# Interface mutations in a minibinder against a DUF952 protein

The target was a DUF952 domain-containing protein from Bacteroidota, possibly one domain of a larger chain. Its site combined helices, strands and loops, with hydrophobic patches beside acidic side chains. All structures and outcomes reported here were computed, not measured.

Target sequence: MDKNIIFHITTAKDWQNALKKGRYSAASLDSEGFIHSSTAEQVTDTANRFFSGQKDLVLLCIDASAIRAPLKYEAPLNHHHANPKETGLYPHIYGVIHLDEVVEVLNFPHDEDELFRLDNIKGITKHL

Starting binder, 63 residues: QSAARRLLRFIRRLIKRLRRAGGGSPYARRLLDILYQLFAIVMVAATKEMMEEAKKKKKKKQQ

In silico complex, binder last:
């Protein structure tokens, strides 16, 4: 049975702040009521569509089975603007993420030529 | 993998096992709090290692 890992993209600075606080929160928790995350199949597209050009990103690899907050798989918030290629439901985390729910933190390097590749994500899930 | 990453996996397994078996006992809760604190400390170390590795890779690509 493969582990059920979901992924959250954030900045190294925000992750470092979470380590000081003892838990991770994102602005979307306050503004939308949940923290955005992606499955392994979704995370590369999410990164390329919404985080392209941003630097110092890290990938939080989260054990979905261990999350204390309610976890719901839902359509994107603005589903009438959904990309036609978006056929799945996205994991939404309705609360803070506790540090022990994060099984791995990876550097998310990108420049215009080195966006996240699917093979890297599969290797991550196999090792977790 | 680094010793910090191995230790994180070990502590996480203990936390998961204790949460499943502990039944809300005050004794189990106290042990969990200690494990959470240890996990945070080791995660700081693991994150520093990851950032340092990322800096080394960035320098190699620029050369």
């Amino acid at each position: 049975m493969d582990k059920n890992i979901i992924f959250h993209i954030t900045t190294a600075k925000d992750w470092q702040n979470a380590l000081k606080k003892g838990r991770y929160s994102a602005a979307s928790l306050d503004s939308e009521g949940f923290i955005h995350s992606s499955t392994a199949e979704q995370v590369t597209d999410t990164a390329n569509r919404f985080f392209s050009g941003q630097k110092d990103l890290v990938l939080l690899c989260i054990d979905a089975s261990a999350i204390r907050a309610p976890l719901k798989y839902e359509a994107p918030l603005n589903h009438h603007h959904a990309n036609p290629k978006e056929t799945g439901l996205y994991p939404h985390i309705y609360g803070v993420i506790h540090l022990d729910e994060v099984v791995e933190v990876l550097n998310f390097p990108h420049d215009e030529d080195e966006l996240f590749r699917l093979d890297n994500i599969k290797g991550i899930t196999k090792h977790l | 993998q680094s010793a910090a990453r191995r230790l994180l996996r070990f502590i996480r397994r203990l936390i998961k096992r204790l949460r499943r078996a502990g039944g809300g006992s005050p004794y189990a809760r106290r042990l969990l709090d200690i494990l959470y604190q240890l996990f945070a400390i080791v995660m700081v170390a693991a994150t520093k290692e990851m950032m340092e590795e990322a800096k080394k890779k960035k320098k190699k690509k620029q050369q």

In the starting model, binder helix 1 supplied positive charges: R5 paired with target E104, and R12 and K16 with target D63. On helix 2, Y36 and F39 lay against the target patch of R68, L99 and D100. Binder M43 and T47 covered target W15 and L19, and M50 rested on the target's V105–N107 strand. Each variant was compared with the baseline, the best design up to that point. All mutations were in the binder.

## R12->F

With R12->F, the binder was predicted to bind far less strongly. Besides its salt bridge to target D63, the arginine had hydrogen-bonded to the D100 backbone and touched V103. The variant could not be placed reliably on the target. A rigid aromatic ring may have fitted this acidic patch poorly.

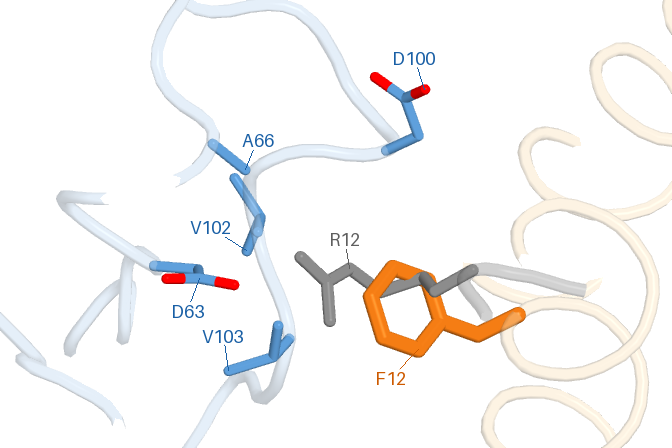
R12->F, with the old side chain in gray, the new one in orange, and target D63, A66, D100, V102 and V103 in blue. Throughout, dashed lines are the polar contacts of just the one model drawn; only those that persist from model to model count as bonds in the text.

## A46->V

For predicted binding, A46->V was beneficial, and it entered the baseline. This helix 2 alanine had made no steady contact, and valine only grazed target E104. Elsewhere, binder R9 gained a salt bridge to E104 and M43 reached target V105, suggesting that the added bulk helped indirectly by adjusting how the helices sat.

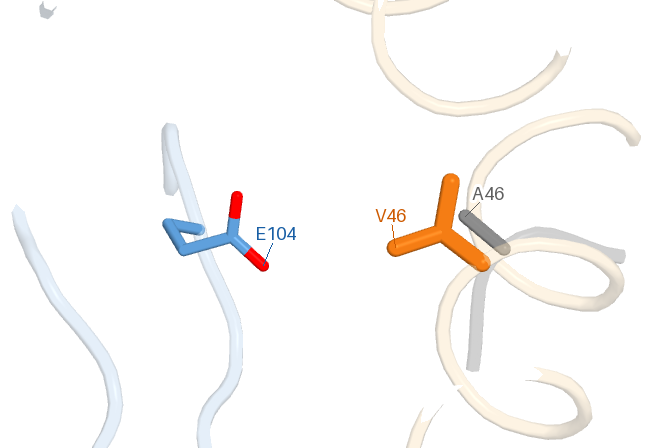
A46->V beside target E104.

## R12->F + T47->N + M50->Q

Modelled affinity declined from the baseline with R12->F + T47->N + M50->Q. The binder adopted a different pose, in which F12 occupied the target's W15 and L19 patch, previously covered by T47. Binder N47 moved to target N107, which Q50 only brushed. The ring had found hydrophobic partners, but these apparently did not make up for the original arrangement.

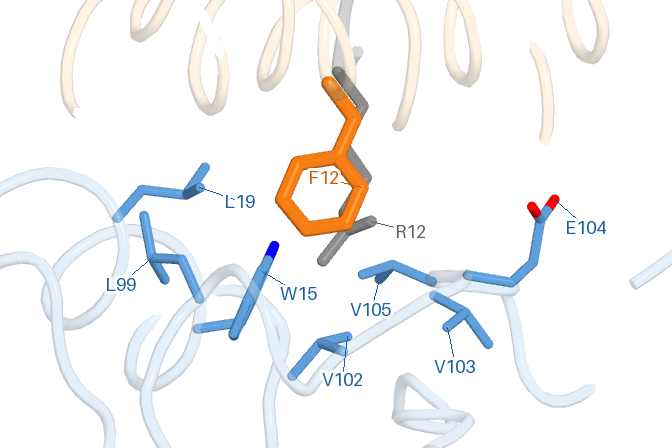
R12->F near target W15, L19, V102 and V105, with the old binder laid onto the new pose.

## F10->L + G24->S + K57->E

The predictions indicated no real difference for F10->L + G24->S + K57->E, and the baseline was kept. These positions, in helix 1, the loop and helix 2 respectively, had no steady target contact before or after. Binder K61 came near the like-charged target R117 without evident cost.

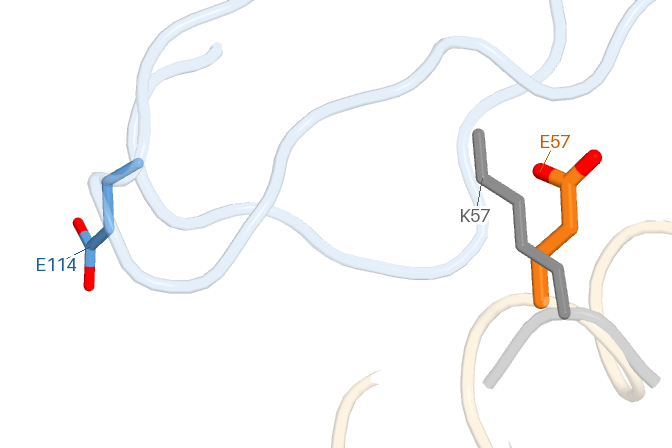
K57->E shown with target E114.

## F39->N

Carrying F39->N, the binder was expected to bind much more weakly. The phenylalanine had lain against target L99 and D100, whereas asparagine only skimmed target A12 in a different pose. A small polar amide probably could not replace the ring's broad nonpolar surface.

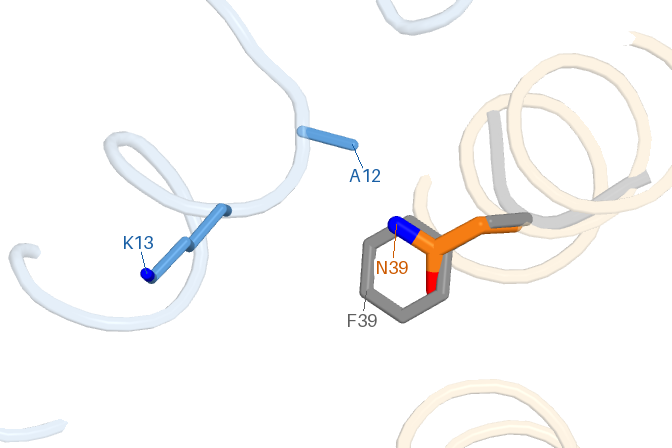
F39->N near target A12 and K13, with the old binder laid onto the new pose.

## V44->I

V44->I was neutral for predicted binding and was not adopted here. Both side chains reached from helix 2 to target L19, so the extra carbon appeared to be accommodated without adding useful contact.

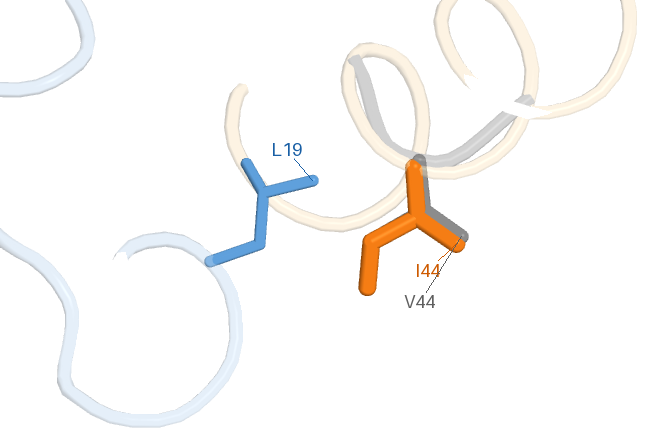
V44->I beside target L19.

## R12->W

Computed affinity fell far below the baseline with R12->W. No dependable pose replaced the one in which arginine had engaged target D63, D100 and V103. As with phenylalanine, aromatic bulk seemed ill suited to this part of the site.

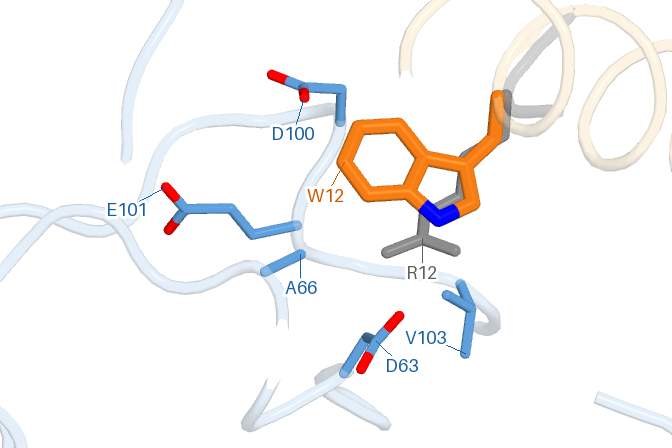
R12->W laid onto the earlier pose, near target D63, D100 and V103.

## Y36->Q + V46->H + M50->L

Y36->Q + V46->H + M50->L made no real difference to predicted affinity, and the baseline stood. Position 36 exchanged a hydrogen bond to target R68 for one to D100. H46 hydrogen-bonded to target E104 and the V105 backbone, while L50 preserved the packing along V105–N107. Binder M43 lost target V102 and A54 lost target N107, so gains and losses may have cancelled.

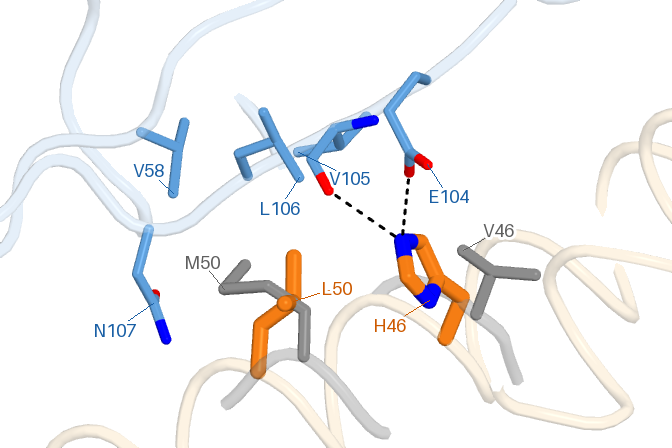
M50->L and V46->H with target V58 and E104–N107.

## F39->K

With F39->K, predicted binding was far weaker, and the model found no reliable placement. Although target D100 offered an opposite charge, a flexible lysine was presumably a poor substitute for a ring lying against L99 and D100.

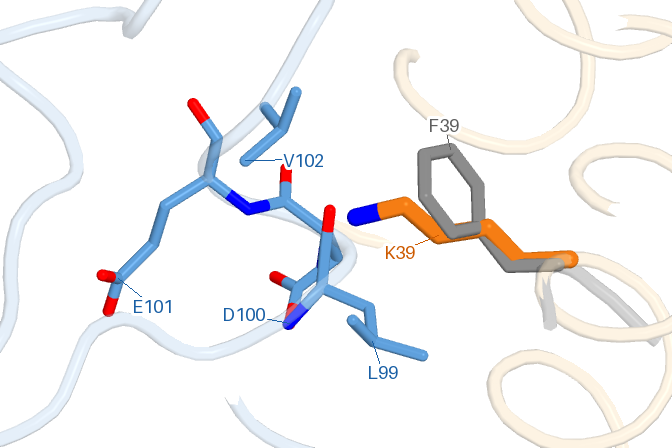
F39->K laid onto the earlier pose, near target L99, D100, E101 and V102.

## R12->K

R12->K was strongly detrimental to modelled binding and left the pose uncertain. Lysine retained the charge that had paired with target D63, so charge alone did not account for the fit. Its amine may have been unable to reproduce the hydrogen-bond geometry of arginine's flat guanidinium group.

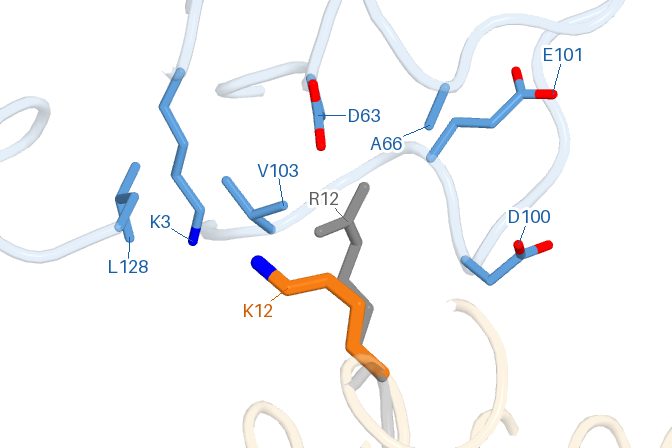
R12->K laid onto the earlier pose, near target K3, D63, D100 and V103.

## F39->M

Predicted affinity dropped sharply from the baseline with F39->M, and no trustworthy pose emerged. Methionine is nonpolar but flexible, which suggested that the surface of target L99 and D100 favored phenylalanine's shape as well as its hydrophobicity.

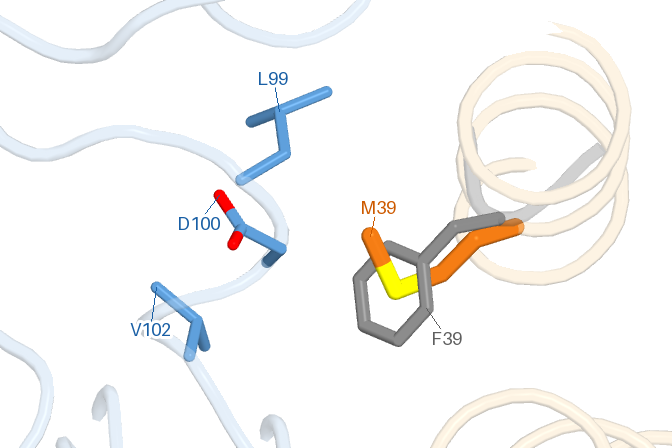
F39->M with target L99, D100 and V102.

## M50->N

The predictions pointed to a large loss for M50->N. Asparagine hydrogen-bonded to the target V105 backbone but gave up methionine's packing along V105–N107, and binder R9 lost its salt bridge to target E104. Nonpolar coverage of this strand appeared to be worth more than the new polar bond.

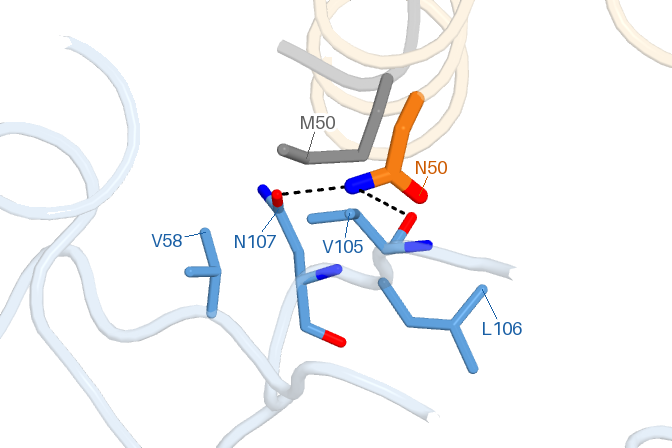
M50->N with target V58, V105, L106 and N107.

## T47->I

After T47->I, the binder was expected to bind far less strongly, and its position was unresolved. Threonine had hydrogen-bonded to target W15 while nestling against W15 and L19. Isoleucine removed the hydroxyl and added bulk, either of which could have spoiled the fit.

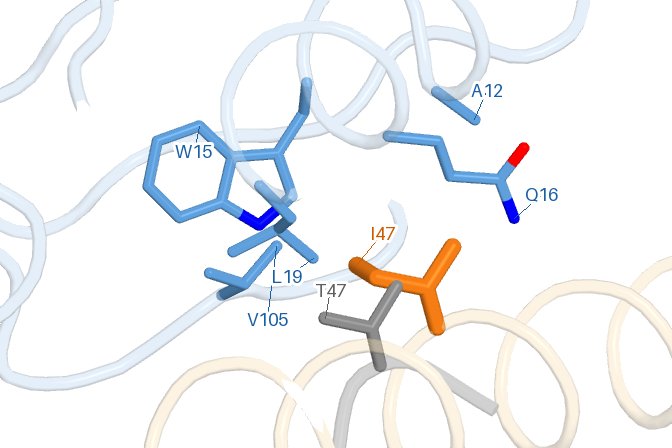
T47->I with target A12, W15, Q16, L19 and V105.

## R9->Q + R19->N + F39->L

For computed binding, R9->Q + R19->N + F39->L was highly detrimental. On helix 1, position 9 traded its salt bridge with target E104 for a hydrogen bond to the V103 backbone. N19 removed a like-charge pairing with target R68 but also most of that contact. L39 still met target L99 and D100, while R12 lost packing against target D63 and M43 against target V105. No single mutation could be blamed.

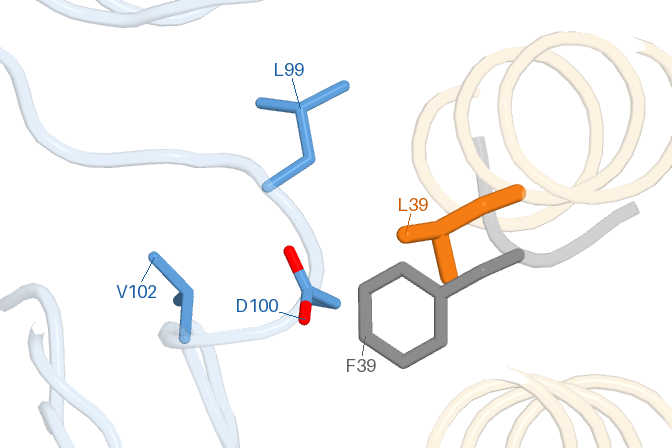
F39->L with target L99, D100 and V102.

## F39->H + A40->I + T47->L

F39->H + A40->I + T47->L produced a steep predicted decline and no reliable pose. The mutations made the ring at 39 more polar, enlarged an alanine that had grazed target L99, and removed the hydroxyl bonded to target W15. The result agreed with earlier losses at 39 and 47, although the effects were not separable.

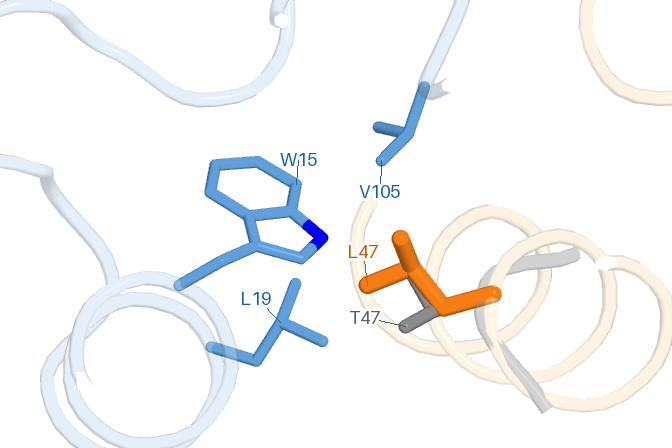
T47->L laid onto the earlier pose, near target W15, L19 and V105.

## Y36->H + F39->I + M51->N

The modelling suggested a loss in affinity for Y36->H + F39->I + M51->N. I39 kept contact with target L99 and D100, but H36 lost the hydrogen bond to target R68, and N51 scarcely reached target Q16, where methionine had rested. Binder R9 also lost its salt bridge to target E104. Smaller side chains may together have loosened helix 2.

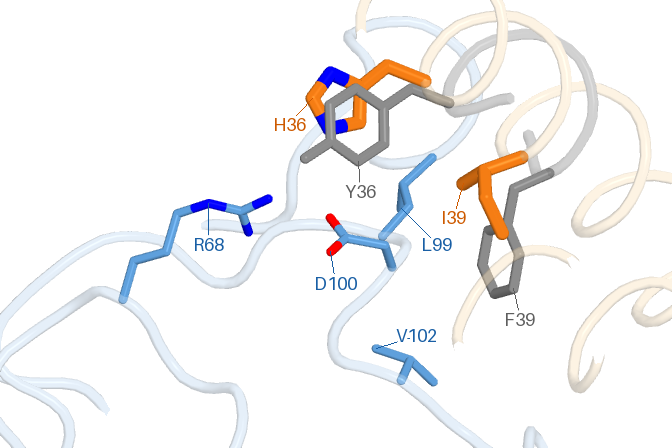
F39->I and Y36->H with target R68, L99, D100 and V102.

## R12->A + Q37->P + V44->I

With R12->A + Q37->P + V44->I, the binder was predicted to bind more strongly, and all three entered the baseline. A12 gave up the salt bridge to target D63 and only brushed D100 and V103. P37 made no steady contact, and I44, neutral alone, lightly touched target L19. Elsewhere, binder Q1 gained a hydrogen bond to target K126 and R5 to the target V105 backbone, although R9 approached the like-charged K126 and A54 lost target N107.

A small residue at 12, or a proline bending helix 2, may have let the binder resettle. The contacts at the mutated positions did not explain the gain.

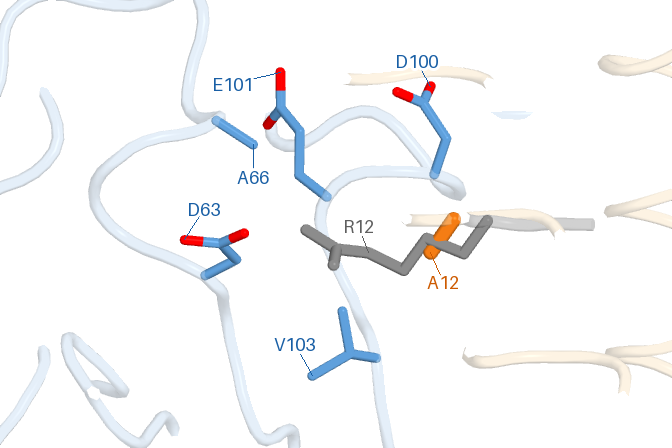
R12->A with target D63, A66, D100, E101 and V103.

## R5->S

R5->S was neutral for predicted binding and was not retained. Serine lost arginine's salt bridge to target E104 and its hydrogen bond to the V105 backbone. Binder Q1 and M50 also lost hydrogen bonds, while A54 regained target N107. Binder R9, which also paired with E104, may have made R5 dispensable.

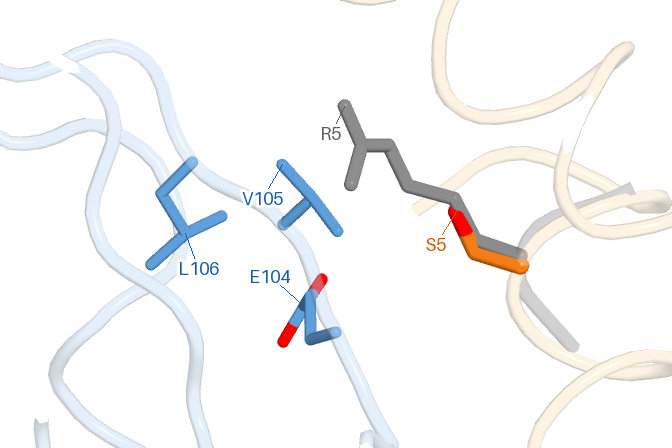
R5->S with target E104, V105 and L106.

## Final design: R12->A + Q37->P + V44->I + A46->V

The best design was predicted to bind far better than the start, with a confidently modelled interface.

Final sequence: QSAARRLLRFIARLIKRLRRAGGGSPYARRLLDILYPLFAIVMIAVTKEMMEEAKKKKKKKQQ

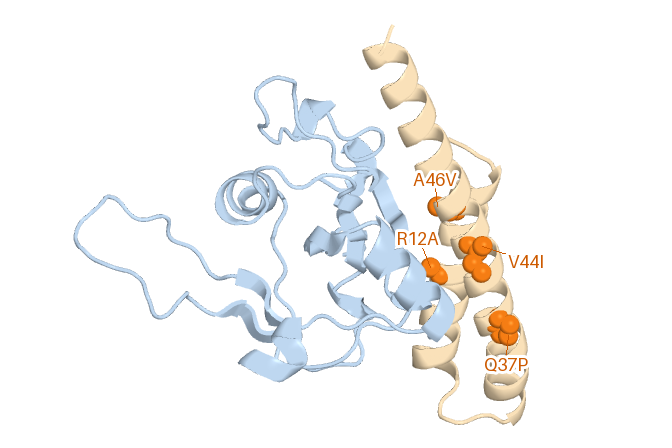
The final complex, with the target in pale blue, the binder in pale orange, and side chains that differ from the start as orange spheres.

The predictions favored a largely nonpolar face on binder helix 2: phenylalanine at 39 against target L99 and D100, methionine at 43 across target W15, L19, V102 and V105, and threonine at 47 hydrogen-bonded to target W15. Position 50 suited a hydrophobic side chain along target V105–N107, either methionine or, in one combination, leucine. Valine at 46 was the only mutation that helped alone.

Around this face, the favored design paired binder R9 with target E104, K16 with target D2 and D63, and Y36 with target R68. Position 12 accepted arginine or, alongside P37 and I44, alanine. The predictions argued against aromatic residues or lysine at 12, any tested replacement of F39, larger aliphatic residues at 47, and polar amides at 50.